# A nanobody against the ATP synthase epsilon chain

A phenylalanine in a loop of the target lay among side chains from two of the starting nanobody's binding loops. That target was the ATP synthase epsilon chain from Pseudobdellovibrionaceae, possibly just one domain of it. Every structure and binding effect described here was computed, not measured.

Target sequence: MFKLNFATPDKKVVTDMELEEITLPAFSGELNVLPGHSPLMTTLEAGILKYRLKNGQTDKVAISWGYCQISTEAVNVLAETAVHADEIEVKVVEEHLKQFENKLATESLDEVDWEKTRHEIGRLKAEIDLVGENKKH

Starting nanobody: QVQLQESGGGLVQAGGSLRLSCAASGSDFEILEGGWYRQAPGKLRELVAAIEIDGGTKYADSVKGRFTISRDNAKNTVYLQMNSLKAEDTAVYYCNALALVEDDFGHYWGQGTQVTVSS

Folding the sequences together gives this model.
Amino acid sequence: MFKLNFATPDKKVVTDMELEEITLPAFSGELNVLPGHSPLMTTLEAGILKYRLKNGQTDKVAISWGYCQISTEAVNVLAETAVHADEIEVKVVEEHLKQFENKLATESLDEVDWEKTRHEIGRLKAEIDLVGENKKH
Amino acid sequence: QVQLQESGGGLVQAGGSLRLSCAASGSDFEILEGGWYRQAPGKLRELVAAIEIDGGTKYADSVKGRFTISRDNAKNTVYLQMNSLKAEDTAVYYCNALALVEDDFGHYWGQGTQVTVSS
Repeated sequence: MFKLNFATPDKKVVTDMELEEITLPAFSGELNVLPGHSPLMTTLEAGILKYRLKNGQTDKVAISWGYCQISTEAVNVLAETAVHADEIEVKVVEEHLKQFENKLATESLDEVDWEKTRHEIGRLKAEIDLVGENKKH
Repeated sequence: QVQLQESGGGLVQAGGSLRLSCAASGSDFEILEGGWYRQAPGKLRELVAAIEIDGGTKYADSVKGRFTISRDNAKNTVYLQMNSLKAEDTAVYYCNALALVEDDFGHYWGQGTQVTVSS
């Protein structure tokens, strides 16, 4: 059995469910995982996570960043945030993205504020990309 | 919960080399990704190099072929070997780590180490 566990600090998105396929925004690029995949550990970047379970359930979420561990028996994903397309107000996200991009370009930020600003930009871009992907279908 | 301490900065002539170290300390942590950023006066902070837990690396175009990032997991230390240094490499270099601490994870920063390259 090859299982998926996917969580954020605030919620469990998938717990111990049989996995057919997951696609992750990994450190070296998009990573597609099927049962039988070699063991791997990688960090995840802001982007779109997609999965299909053996029971037919599918999902797409925008994540901010995270961590993935693949073993012979499971894929374990821990993301900082996970957002579905129906939770996204595109106009609000686009305005916030402009605000954070302007902040990064014009303000003198210490390392904590710089990291928060860069993180928010990545998260918001992933949310916009998720909404754009759904519009193509 | 995780503290990062940079070392190895200093003054060096153009064409010379330095090796930066970033030692992580704390309890019950694992470094998932380590990295070096730099900031010169009046410029934005930029990524120099990053290395993840399985050894994958990324480099800024401006340092490719000259800088090498590495890690020693037994010592919880990330290194930046800087060769063929140029005046434009002058900056404060900051260590950054994404660390897993008791099933939570977050980003941690060092205080920075000055690198000055003289002509």

Residues are numbered sequentially along each chain, not by an antibody scheme. The phenylalanine was the target's Phe27, met by the binder's CDR1 and CDR2, which also reached the strand carrying Met41 to Thr43. CDR3 lay around the target's Trp65 and Leu78, and framework residues faced a target helix bearing Glu111, Trp114 and Glu115. Each step edited the parent sequence, meaning the best design up to that point.

Step 1. With E33R/D104Y, computed binding went up. In CDR1, Arg33 kept the glutamate's contact with the target's Phe27 and hydrogen bond to Thr43. It also formed a salt bridge with the target's Glu45, while the binder's Lys58 lost its own. In CDR3, Asp104 had grazed the target's Pro9, and tyrosine found no steady partner. Shedding negative charge near an acidic site may have helped, though neither edit can take sole credit. Both entered the parent sequence.

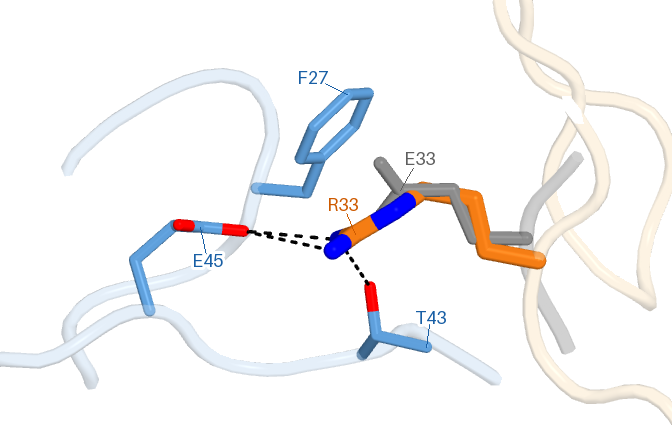
E33R beside the target's Phe27, Thr43 and Glu45, with the old side chain gray, the new one orange and target residues blue. Only one of the repeated predictions is pictured each time, with dashes for its possible hydrogen bonds; the text follows the consensus of the predictions, so the two can differ.

Step 2. D54N/H107F had a strongly negative predicted effect and was dropped. Asp54 in CDR2 had touched the target's Met41 and hydrogen-bonded to its backbone, while His107 in CDR3 had rested against the target's Trp65 and Glu115. The variant could not be placed reliably, so its new contacts were unknown.

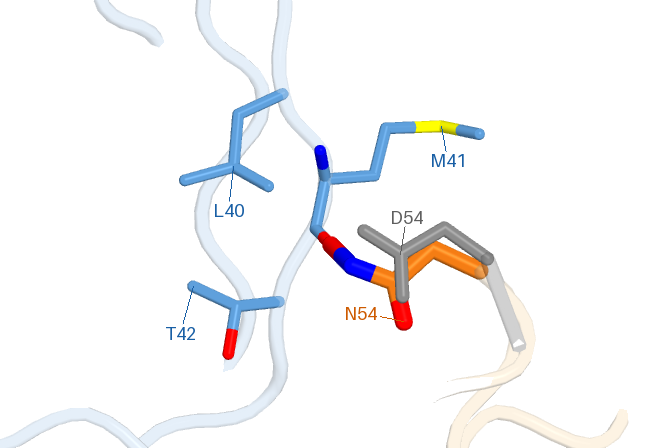
D54N with the target's Leu40, Met41 and Thr42.

Step 3. H107F alone left computed binding essentially unchanged, and the parent sequence stayed. Phenylalanine, another flat ring, met the target's Trp65 and Glu115 as histidine had. This pointed to D54N, alone or in combination, as the trouble in step 2. Asparagine is close to aspartate in size, so the charge may have mattered.

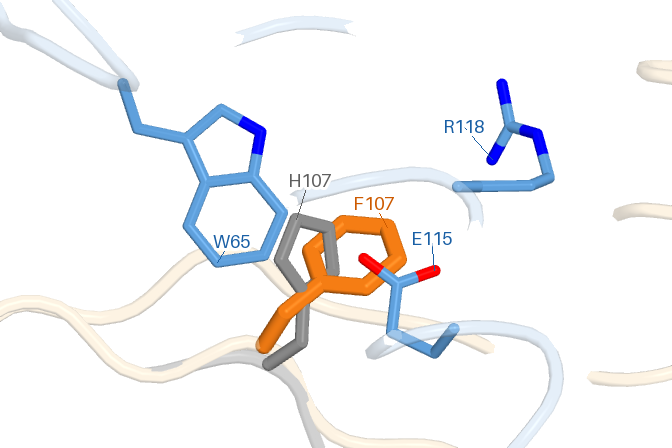
H107F with the target's Trp65, Glu115 and Arg118.

Step 4. After L32I/A50P, computed binding fell sharply and no credible complex emerged. The binder's Leu32 in CDR1 had leaned against the target's Tyr67, and Ala50 in CDR2 against Phe27. Proline can disrupt a strand, but the pair could not show which edit was responsible. Neither was kept.

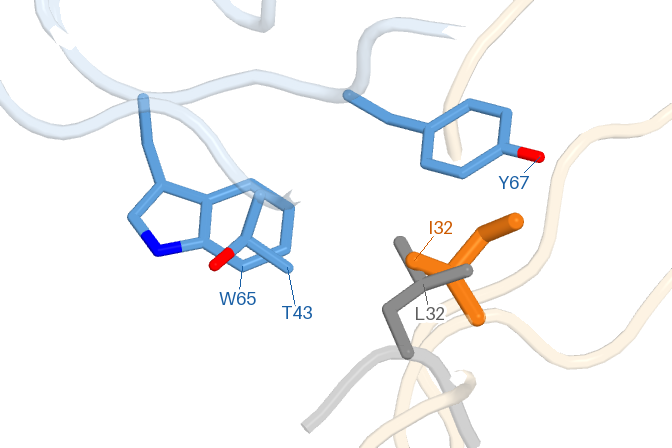
L32I with the target's Thr43, Trp65 and Tyr67.

Step 5. L32I by itself also had a large negative predicted effect and was discarded. The model again found no dependable arrangement, so this edit was enough to account for step 4. Isoleucine is as hydrophobic as leucine but branches closer to the backbone, suggesting that shape mattered beside the target's Tyr67.

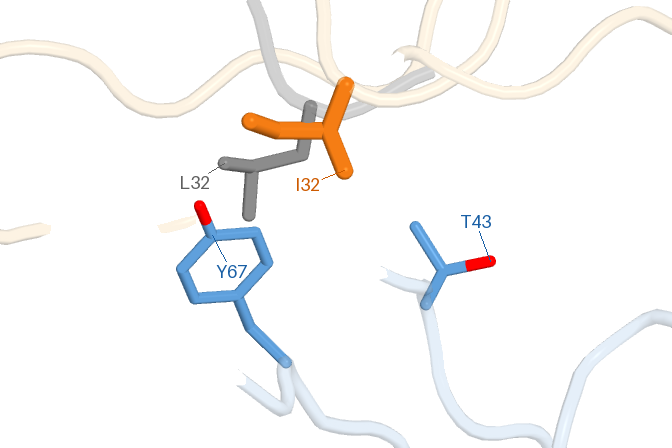
L32I with the target's Thr43 and Tyr67.

Step 6. K58R lowered computed binding, so lysine stayed. This CDR2 arginine kept the contact with the target's Phe27 and added a hydrogen bond to its backbone. However, the binder's Arg33 lost its hydrogen bond to the target's Thr43, and the binder's Glu52 lost its bond to Thr42. The broad guanidinium group may have disturbed its neighbours.

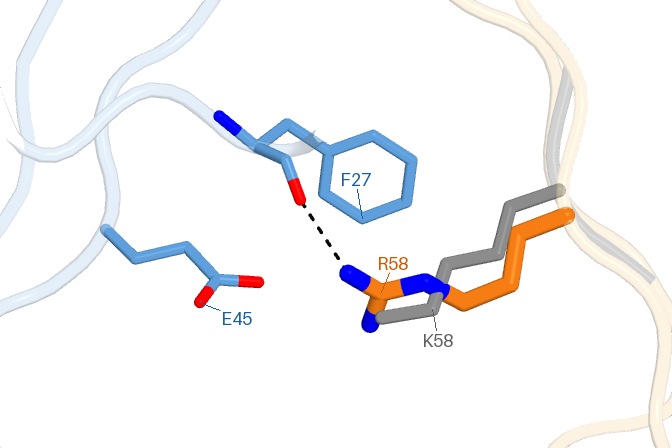
K58R with the target's Phe27 and Glu45.

Step 7. The predicted effect of R33K/Y104F was strongly negative, and the pair was rejected. The binder's Arg33 had engaged the target's Phe27, Thr43 and Glu45, whereas Tyr104 had no stable contact. Suspicion therefore leaned toward lysine, which keeps the charge but offers a different hydrogen-bonding geometry. Without a trustworthy model or separate edits, that remained a guess.

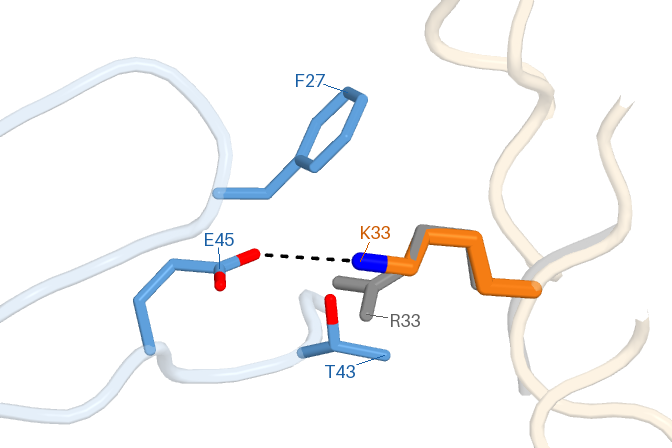
R33K with the target's Phe27, Thr43 and Glu45.

Step 8. L100F/F105R sent computed binding steeply down and was abandoned. In CDR3, Leu100 had touched the target's Leu78, and Phe105 had covered Gly66, Tyr67, Leu78, Ala79 and Glu80. A charged arginine plausibly suited this largely nonpolar patch poorly, and the bulkier residue at 100 may have added strain. No convincing complex was available to check either idea.

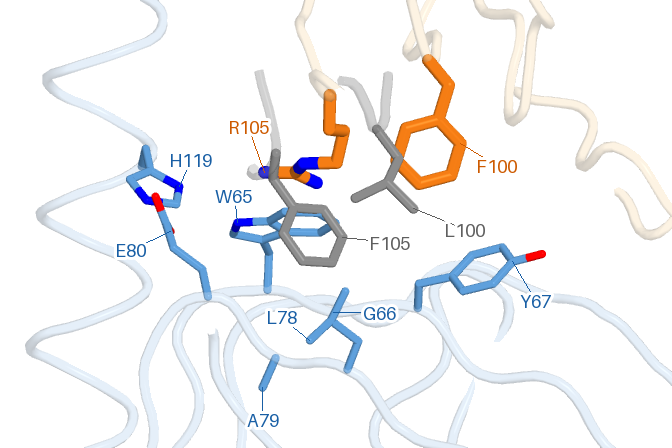
F105R and L100F with the target's Trp65 to Tyr67, Leu78 to Glu80 and His119.

Step 9. K58I made no appreciable difference to computed binding and was not adopted. Isoleucine lay against the target's Phe27 just as the binder's lysine had, suggesting that an aliphatic surface sufficed here without a positive charge.

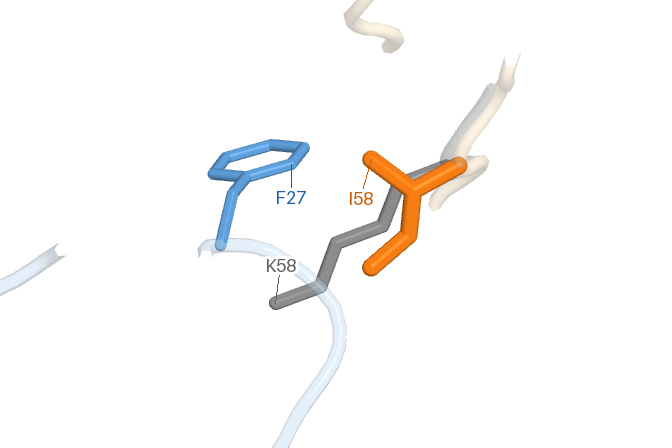
K58I with the target's Phe27.

Step 10. E52D raised computed binding greatly and joined the parent sequence. This CDR2 aspartate retained the glutamate's contacts with the target's Phe27 and Thr43, and its hydrogen bonds to Thr42, Thr43 and the Thr43 backbone. The gains were next door: the binder's Ile53 now reached the target's Thr42 and Tyr67, and Arg33 settled against Thr43. An acid shorter by one methylene probably let the loops sit closer to the strand.

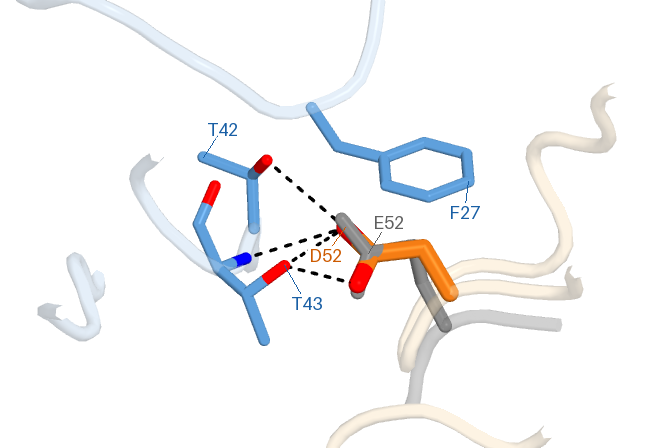
E52D with the target's Phe27, Thr42 and Thr43.

Step 11. Computed binding went down with F29L/H107F, which was set aside. Neither residue at CDR1 position 29 touched the target steadily. Phe107 still met the target's Trp65 and Glu115, but lacked the hydrogen bond that histidine made to Glu115 in this parent sequence. The binder's Ile53 also lost the target's Tyr67, and Asp54 its bond to the Met41 backbone. Since H107F had been neutral earlier, F29L may have acted indirectly through loop shape.

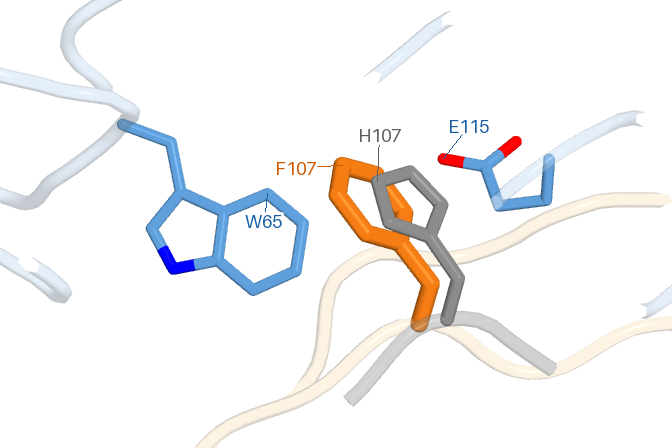
H107F with the target's Trp65 and Glu115.

Step 12. L98Y/Y104L had a positive predicted effect, and both CDR3 edits were carried forward. Leu98 had touched the target's Thr43 and Trp65, while tyrosine kept only Trp65. Position 104 remained without a steady partner. The binder's Leu32 and Phe105 both gained contact with Trp65, although Phe105 left the target's Tyr67. Better enclosure of the tryptophan could explain the gain, but the edits were not separated.

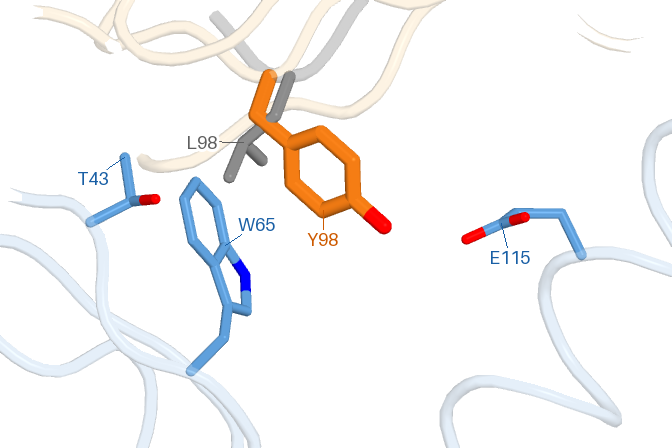
L98Y with the target's Thr43, Trp65 and Glu115.

Step 13. G56A/H107F was neutral for computed binding, leaving the parent sequence in place. Alanine in CDR2 made fuller contact with the target's Phe27 than glycine had. The binder's Phe107 gave up the hydrogen bond to the target's Glu115, still touched that residue, and reached Trp65 and His119. The added contact brought no net advantage.

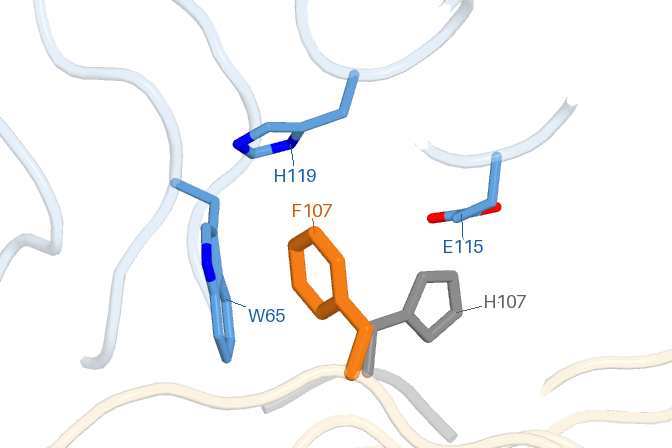
H107F with the target's Trp65, Glu115 and His119.

Step 14. L100Y/F105R reduced computed binding and was not retained. The binder's Tyr100, like leucine, only brushed the target's Leu78. Arg105 kept Leu78 but lost the phenylalanine's contacts with Trp65, Gly66, Ala79 and Glu80. The binder's Arg45 also lost its salt bridge to the target's Glu111. As in step 8, removing the ring seemed the likelier cause, though it was not tested alone.

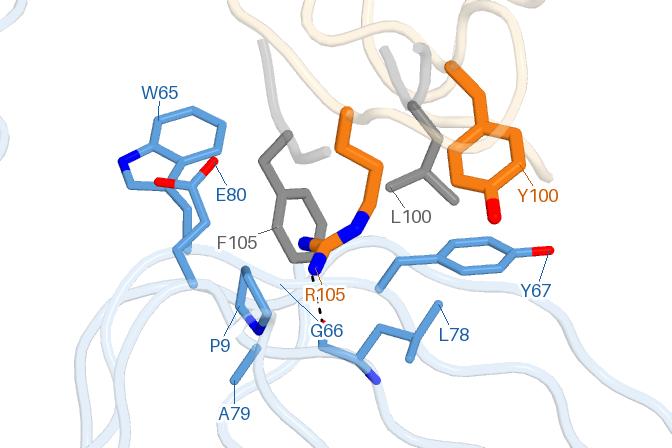
F105R and L100Y with the target's Pro9, Trp65 to Tyr67 and Leu78 to Glu80.

Step 15. D54L/A99I caused a large drop in computed binding, gave no reliable complex and was dropped. Leucine could not offer the side-chain hydrogen bonding of the binder's Asp54 beside the target's Met41 backbone. Ala99 in CDR3 had no steady contact, but enlarging it might have distorted the loop. Together with step 2, this hinted that aspartate mattered at 54.

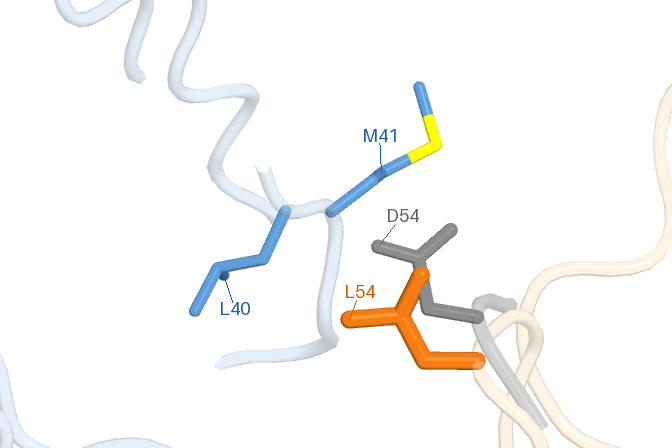
D54L with the target's Leu40 and Met41.

Step 16. With R33T/Y98F, computed binding held about level, and the parent sequence was kept. The binder's Thr33 preserved the contact with the target's Phe27 and the hydrogen bond to Thr43, but not the salt bridge to Glu45. The binder's Phe98 touched both Trp65 and Thr43. The salt bridge and the tyrosine hydroxyl thus appeared dispensable, unless the edits offset each other.

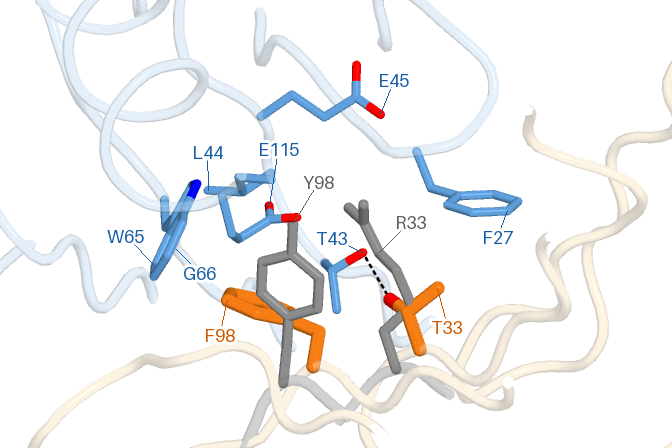
R33T and Y98F with the target's Phe27, Thr43 to Glu45, Trp65, Gly66 and Glu115.

Step 17. The predicted effect of A50L/D52Y was severely negative, so neither edit was taken. Both enlarged CDR2 residues beside the target's Phe27, and tyrosine removed the carboxylate that had bonded to Thr42 and Thr43. Crowding and lost hydrogen bonds were plausible causes, although the binder could not be positioned with any certainty.

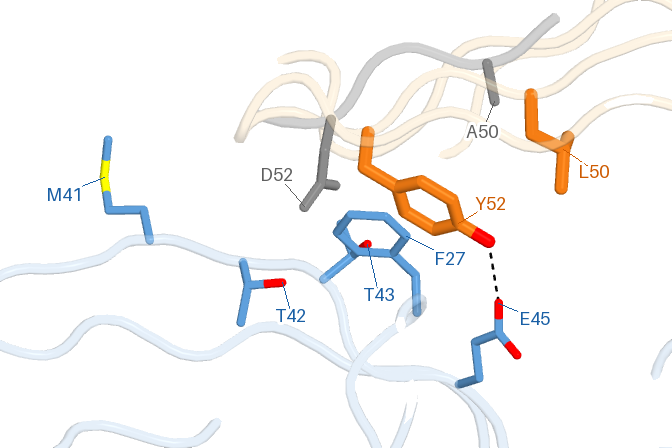
D52Y and A50L with the target's Phe27, Met41 to Thr43 and Glu45.

Step 18. Under F105Y/H107Y, computed binding declined, and the parent sequence stood. The binder's Tyr105 gained hydrogen bonds to the backbone of the target's Tyr67 and Leu78, but lost Ala79 and Glu80. Tyr107 touched the target's Glu115 without histidine's hydrogen bond, and the binder's Leu32 left Trp65. The new polar bonds apparently did not repay these losses.

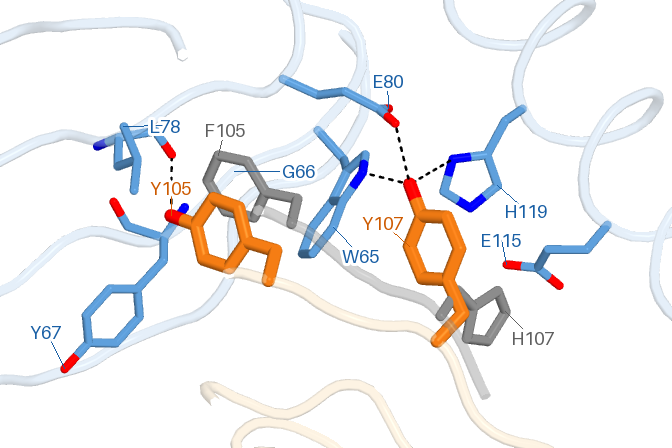
F105Y and H107Y with the target's Trp65 to Tyr67, Leu78, Glu80, Glu115 and His119.

The best design came from step 12 and differed from the start by E33R/E52D/L98Y/D104L. Its computed binding was far above the starting nanobody's, with moderate confidence in the modelled interface.

Final sequence: QVQLQESGGGLVQAGGSLRLSCAASGSDFEILRGGWYRQAPGKLRELVAAIDIDGGTKYADSVKGRFTISRDNAKNTVYLQMNSLKAEDTAVYYCNAYALVEDLFGHYWGQGTQVTVSS

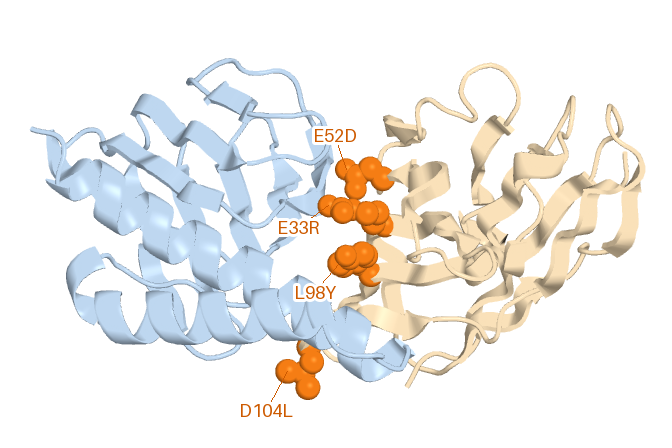
The final complex, with the target pale blue, the binder pale orange and side chains that differ from the start as orange spheres.

The predictions favored compact polar side chains against the target's Met41 to Thr43 strand, most clearly aspartate at binder position 52 and probably also at 54. Around the target's Phe27, they were compatible with a small Ala50, lysine or isoleucine at 58, and arginine or threonine at 33 bonding to Thr43. The target's Trp65, Tyr67 and Leu78 surface favored well-fitted hydrophobic groups from the binder: leucine at 32, phenylalanine at 105 and perhaps an aromatic ring at 98. Position 107 accepted histidine or phenylalanine. The binder's framework residues Tyr37, Arg45 and Trp109 held the target helix in the model but were never edited.

The clearest edits to avoid were isoleucine at binder position 32 and arginine at 58. Lysine at 33, arginine or tyrosine at 105, added bulk at 50 and 52, and replacements of Asp54 also had negative predicted effects, though only in paired edits.